A helical minibinder against an Elusimicrobiota protein

The starting design was a 73-residue minibinder of three helices, and modelling found no convincing way to seat it on its target, the S-adenosyl-l-methionine hydroxide adenosyltransferase C-terminal domain-containing protein from an Elusimicrobiota bacterium. All structures and binding effects described here were computed, and only experiment could confirm them.

Target sequence: MTLQNFSYEIKKLGNKKIVVGKYLFSDSFGNIITSLPEEVLNKNKIERYYLTICYKNKPMFKAKIKKCYADVKEKEFLAYVNSIGYIEVAINKANAYEFLKNKIDLTSSEFWLVYE

Starting binder: PYTERRRKLERELRRVKMEYIEAREEGESLEEIKKKLEEELKSALRAMGAPNVEQAARNLMRLLEEKVEKEQQ

Backbone model:
């Protein structure tokens, strides 16, 4: 029994494999800490990934993966590896938790890491 | 590689999972054991500096319970 099986699962989506994480908690800025550890990313191919926020098995929102905290357009989702080694989701110049809590149930949502 | 805080959280999650499984097999009051384990998770989350530890611990305990139920099927 490994800790990997606790924090994320690998699923098939058509011909693709995706890594599925869960909502862990939010920080004081409203950023969303997911259960997806940094090891699931090939850091040399960051541009090949995106993160889909899924609720009731329906893709709701998409976030670009960044190597570091970098500007996207205002109010766009972004994702990156945080200081404790998990993938974290934010909205540029906005509070991701406050935005999401009125639209989906984070505790029953999934975070799909997709490699293109 | 992992931070030490991440490793500590992951060890605590593994320990809590095993204790939950043992209590379930012995037919103990799951409500009481879940509250106990939730408090232990709060302590680990505080140690790593997580905000909103009450919500985080409840969510982690729920995820842990769901994982155990799926594995026991």
């Amino acid at each position: 029994m490994t800790l990997q099986n606790f924090s994320y699962e690998i699923k098939k989506l058509g011909n693709k494999k995706i890594v599925v994480g869960k909502y862990l908690f939010s920080d004081s800025f409203g950023n969303i800490i997911t259960s997806l550890p940094e090891e699931v990313l090939n850091k040399n191919k960051i541009e090949r990934y995106y993160l889909t926020i899924c609720y009731k098995n329906k893709p709701m929102f998409k976030a670009k993966i960044k190597k570091c905290y970098a500007d996207v357009k205002e109010k766009e989702f972004l994702a990156y590896v945080n200081s404790i080694g998990y993938i974290e989701v934010a909205i540029n110049k906005a509070n991701a938790y406050e935005f999401l809590k009125n639209k989906i149930d984070l505790t029953s949502s999934e975070f799909w890491l997709v490699y293109e | 590689p992992y931070t030490e805080r991440r490793r500590k959280l992951e060890r605590e999650l593994r320990r809590v999972k095993m204790e939950y499984i043992e209590a379930r097999e012995e037919g103990e009051s799951l409500e009481e054991i879940k509250k106990k384990l939730e408090e232990e998770l709060k302590s680990a989350l505080r140690a790593m500096g997580a905000p909103n530890v009450e919500q985080a611990a409840r969510n982690l305990m729920r995820l842990l319970e769901e994982k155990v139920e799926k594995e026991q099927q």

Each variant carried one or more swaps in the binder and was compared with the incumbent, the best design up to that point.

The first variant, R6K in helix 1, left predicted affinity about the same. The lysine was modelled in salt bridges with the target's D27 and E88, a natural pairing of charges, but arginine is also positive, and the swap was not kept.

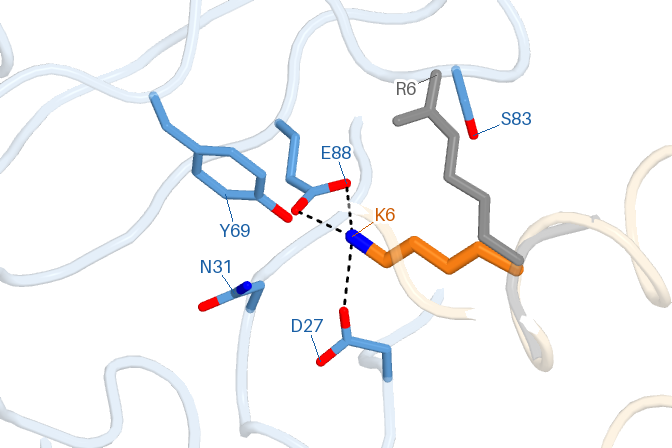
R6K near target D27 and E88, with the old binder overlaid on the new pose; in close-ups the old side chain is gray, the new one orange and the target's residues blue. Only one of the repeated predictions is pictured each time, with dashes for its possible hydrogen bonds; some don't hold up in repeat predictions, and the text doesn't count them.

Y2M and K17Y, both in helix 1, likewise made little difference in silico. The methionine lay against target S83 and I84, and the tyrosine against target M1, but these contacts brought no advantage.

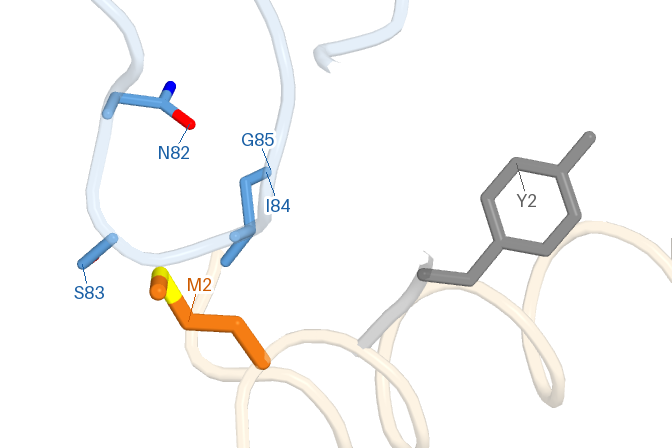
Y2M near target S83 and I84, with the old binder overlaid on the new pose.

R5Q in helix 1, with N52W in the loop before helix 3, was level with the incumbent by the score. Removing a charge and adding a large aromatic ring left the binding mode unresolved.

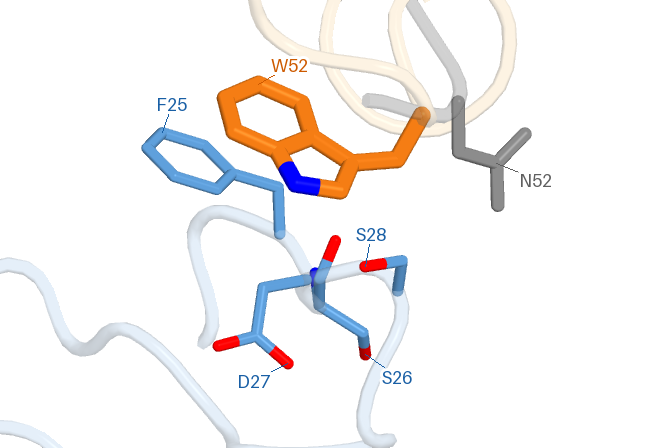
N52W with target F25, S26, D27 and S28.

N59F, in helix 3, was predicted to bind worse. Neither the amide nor the phenyl ring gave a dependable pose, so contacts could not explain the decline.

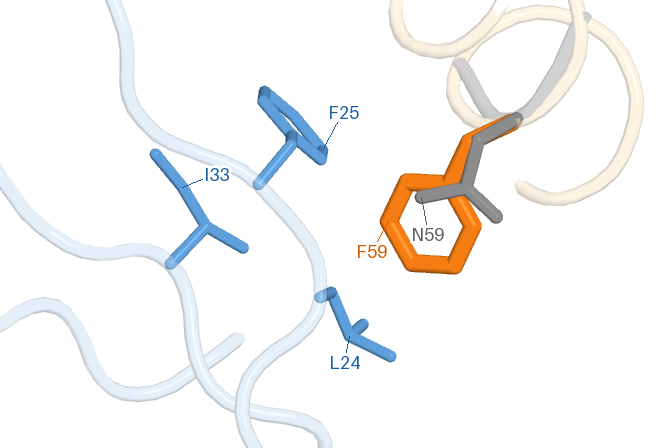
N59F near target L24, F25 and I33, with the old binder overlaid on the new pose.

The pairing of T3A in helix 1 with R62E in helix 3 underperformed in silico. It removed a hydroxyl and reversed a charge, but placement remained uncertain, as did the cause.

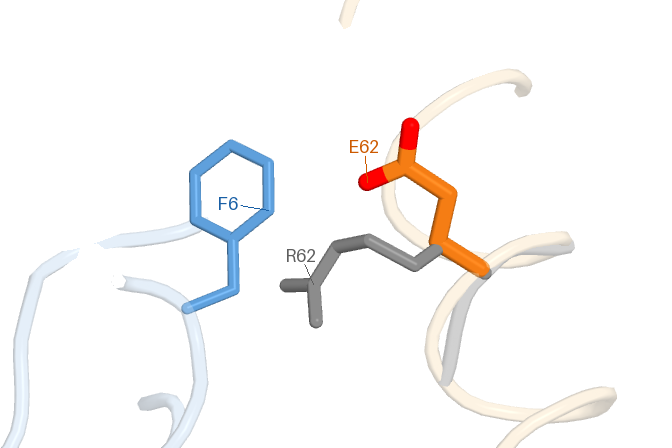
R62E near target F6, with the old binder overlaid on the new pose.

With N59H and K67Q, both in helix 3, predicted affinity increased greatly, and this variant became the incumbent. The binder now had a defined pose. Its H59 hydrogen-bonded to the backbone of target Y23 and packed against Y23, L24 and T107, while its Q67 bonded to the backbone of target N5 and rested on F6. Histidine offers a ring with hydrogen-bonding atoms that phenylalanine lacks, which may explain the contrast with N59F, although the gain could not be divided between the two swaps.

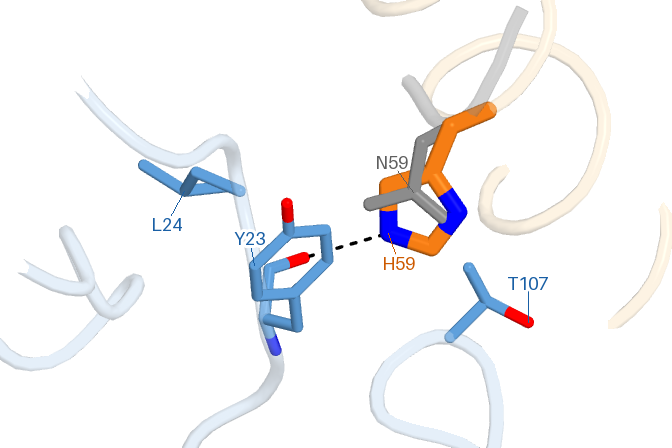
N59H with target Y23, L24 and T107.

L60M and L63M, in the same helix, decreased predicted affinity. Both leucines had packed on target F6, and L63 also on K22. M60 lay on target L24 instead, and M63 kept only F6. Branched leucine may have fitted this surface more snugly than flexible methionine.

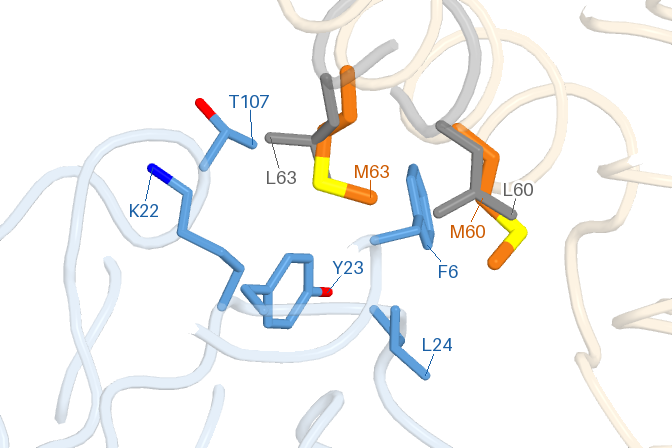
L60M and L63M with target F6, K22 and L24.

Y2M combined with L60K was far inferior by the score, and the pose became unreliable. The binder's Y2 had only grazed target E38 and E39, whereas its L60 had sat on target F6. A charge in that nonpolar contact was the likelier cause, especially as Y2M had appeared in an earlier neutral variant.

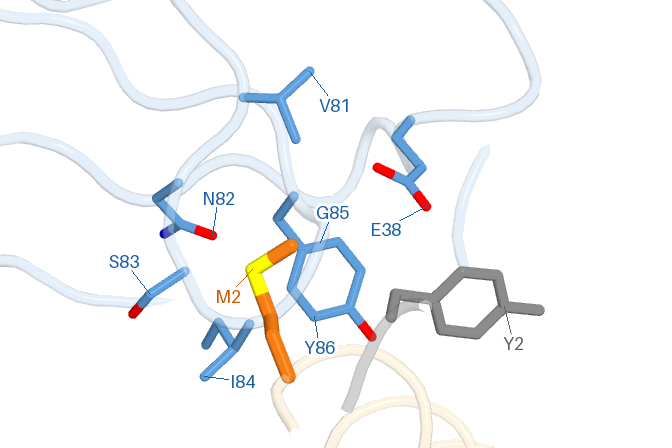
Y2M near target E38, S83 and I84, with the variant overlaid on the earlier pose.

L64D and E71R, in helix 3, were predicted to bind much worse, with no clear pose remaining. The binder's L64 had also packed on target F6, while its E71 only brushed target Q4. Aspartate, short, charged and poor at forming helices, was the more probable source of the loss.

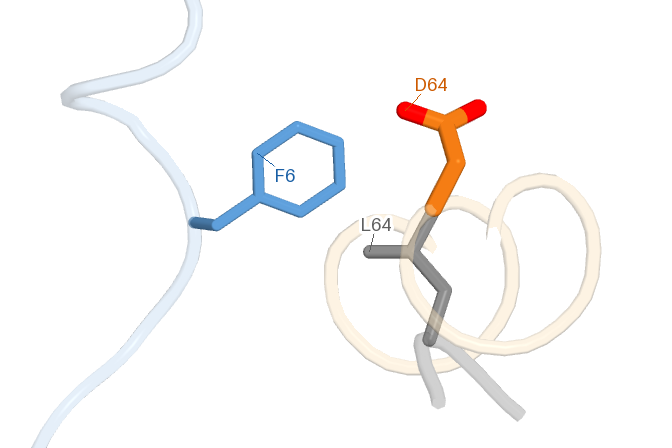
L64D with target F6.

Predicted affinity decreased sharply with E10D in helix 1 plus Q67E and K70R in helix 3. The binder's E10 had hydrogen-bonded to target Y86, its Q67 to the N5 backbone, and its K70 had paired with target E9. These seemingly mild swaps altered reach or charge at each site, and no stable placement survived. Glutamate, for instance, cannot donate a hydrogen bond as glutamine does, but no single swap was isolated.

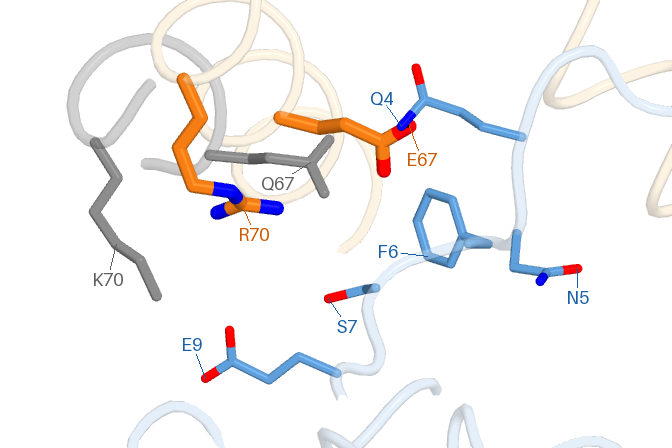
Q67E and K70R with target N5, F6 and E9.

T3E, in helix 1, outperformed the incumbent in silico and replaced it. Threonine had packed on target I84, whereas the longer glutamate hydrogen-bonded to target S83. The pose also shifted. The binder's Y2 reached target F29, and its R6 left target E39, G85 and Y86 for salt bridges with D27 and E88. The benefit may have come as much from this reseating as from the new bond.

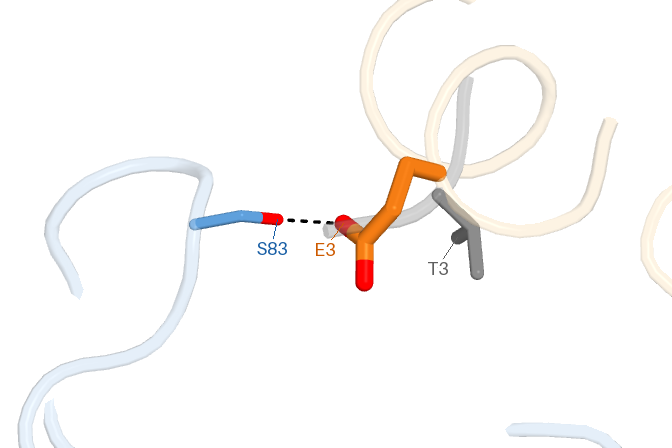
T3E near target S83, with the old binder overlaid on the new pose.

N52E with L63I was predicted to bind worse. The loop's N52 had only skimmed target Y97, and glutamate gained a hydrogen bond there and a salt bridge with target K101. However, I63 lay on target K22 rather than F6, and the binder's Q55 lost target T107. The lost packing perhaps outweighed the added polar contacts.

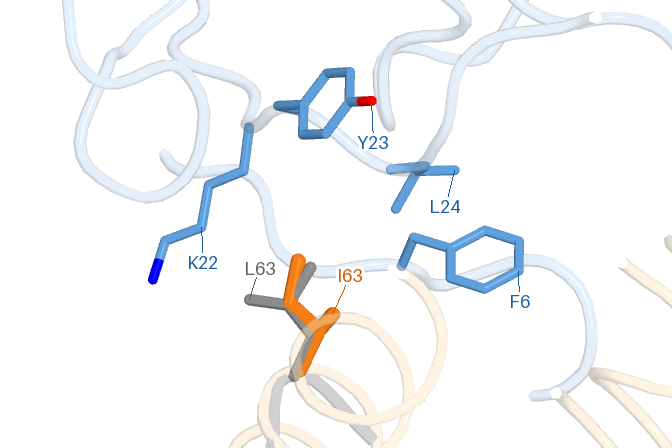
L63I with target F6 and K22.

L63E and K70V underperformed by a wide margin in silico. E63 still touched target F6 and formed a salt bridge with K22, while V70 gave up the lysine's marginal contact with target S7. The ion pair may not have repaid the cost of holding a carboxylate against a nonpolar ring. Every replacement for the binder's L63 had come in a losing variant, though always with a second swap.

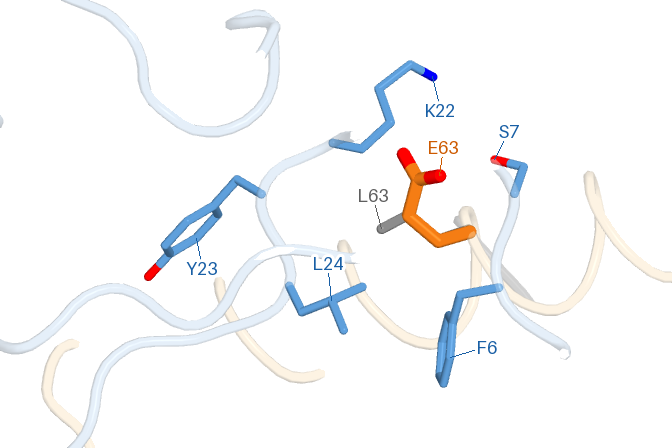
L63E with target F6 and K22.

E10F and E26K, in helix 1, increased predicted affinity and were both carried forward. The binder's E10 had by then packed only on target I84. Phenylalanine spread across target F25, I84 and Y86, and the binder's R7 also gained I84. Position 26 made no lasting contact in either form, so matching a ring to this hydrophobic patch was the likely benefit, though it was not tested alone.

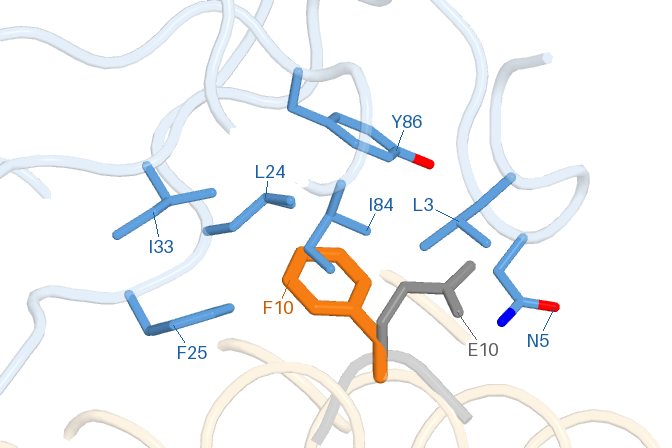
E10F with target F25, I84 and Y86.

K17M in helix 1, with Q55E and E65A in helix 3, produced no appreciable change by the score, and none was retained. M17 lost the lysine's hydrogen bond to the backbone of target Q4. E55 stayed on target T107 but brought a like charge near D105, and position 65 remained clear of the target. The binder's Q67 traded a bond to target S7 for one to the N5 backbone. These effects were apparently small or offsetting.

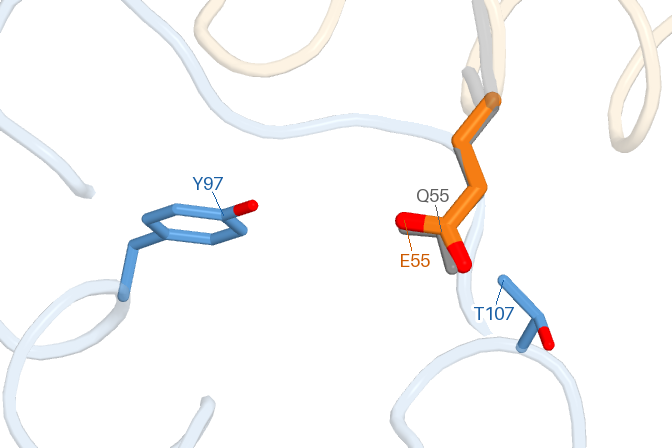
Q55E with target Y97 and T107.

The variant bearing Y2I, R6K and P51M was superior by the score and became the incumbent. I2 kept the contact with target F29 but lost tyrosine's hydrogen bond to D27, and K6 preserved the salt bridges with target D27 and E88. In the loop, P51 had packed on target S26 and Y97. Methionine extended this to S28 and G30 and made a backbone-to-backbone hydrogen bond with S26, though the binder's L60 lost target F25. Proline has no backbone NH to donate, which made P51M a plausible contributor, but the swaps came together.

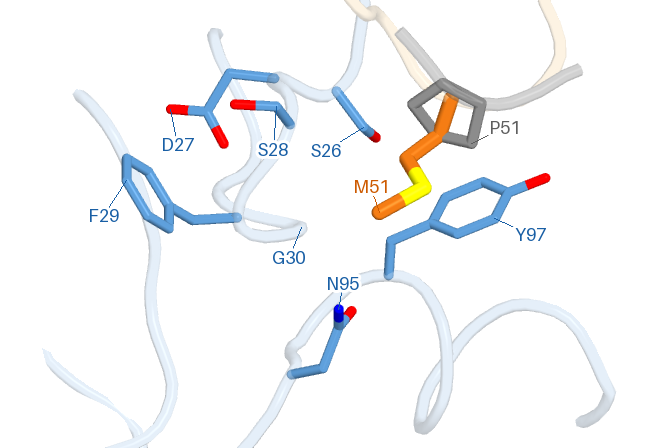
P51M with target S26, S28, G30 and Y97.

K42L in helix 2, with N52A, was predicted to bind about as well as the incumbent and was not adopted. Position 42 had no persistent target contact before or after. Alanine surrendered the hydrogen bond that the binder's N52 had been making to target Y97, suggesting that this bond contributed little.

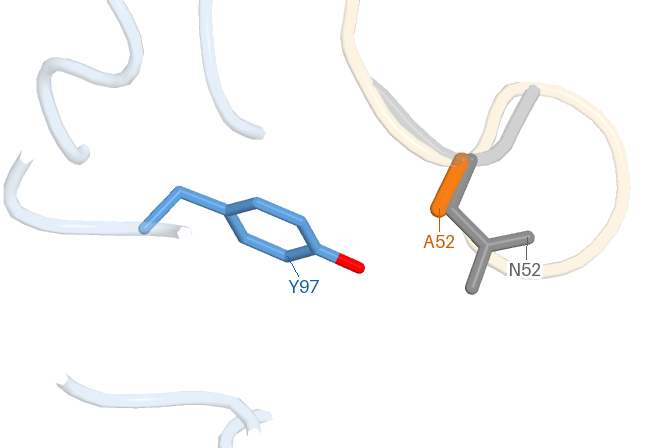
N52A with target Y97.

The best design overall carried Y2I, T3E, R6K, E10F, E26K, P51M, N59H and K67Q. It was predicted to bind far better than the start, with a confidently modelled interface.

Final binder: PIEERKRKLFRELRRVKMEYIEAREKGESLEEIKKKLEEELKSALRAMGAMNVEQAARHLMRLLEEQVEKEQQ

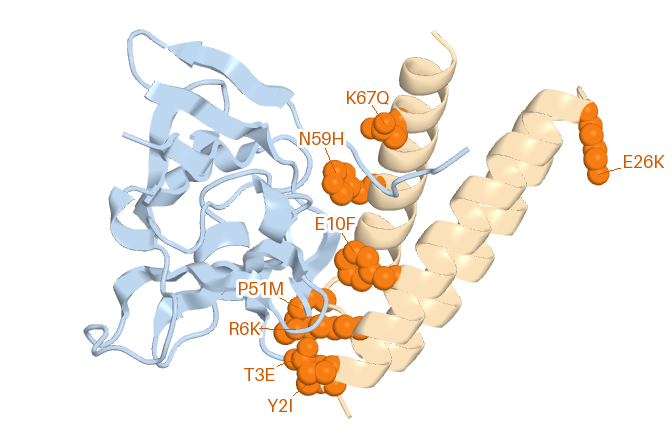
The final complex, with the target pale blue, the binder pale orange and side chains that differ from the start shown as orange spheres.

The predictions favored nonpolar side chains over two regions of the target. The binder's F10 covered target L24, F25, I33, I84 and Y86, with its L9, L45 and M48 also meeting F25. In helix 3, the binder's L63 and L64 lay on target F6 and its L60 on L24. Charges at those leucines accompanied large predicted losses, and even variants with methionine or isoleucine there fared worse.

Around this packing, the favored binder had histidine at 59 and glutamine at 67 to bond with the target's backbone, glutamate at 3 for target S83, and a positive side chain at 6 for target D27 and E88. Methionine at 51 supplied both packing and a backbone bond at target S26, and isoleucine at 2 rested on target F29. The predictions argued against trading the leucine contacts for extra salt bridges, and gave little reason to pursue polar contacts at binder positions 17 and 52.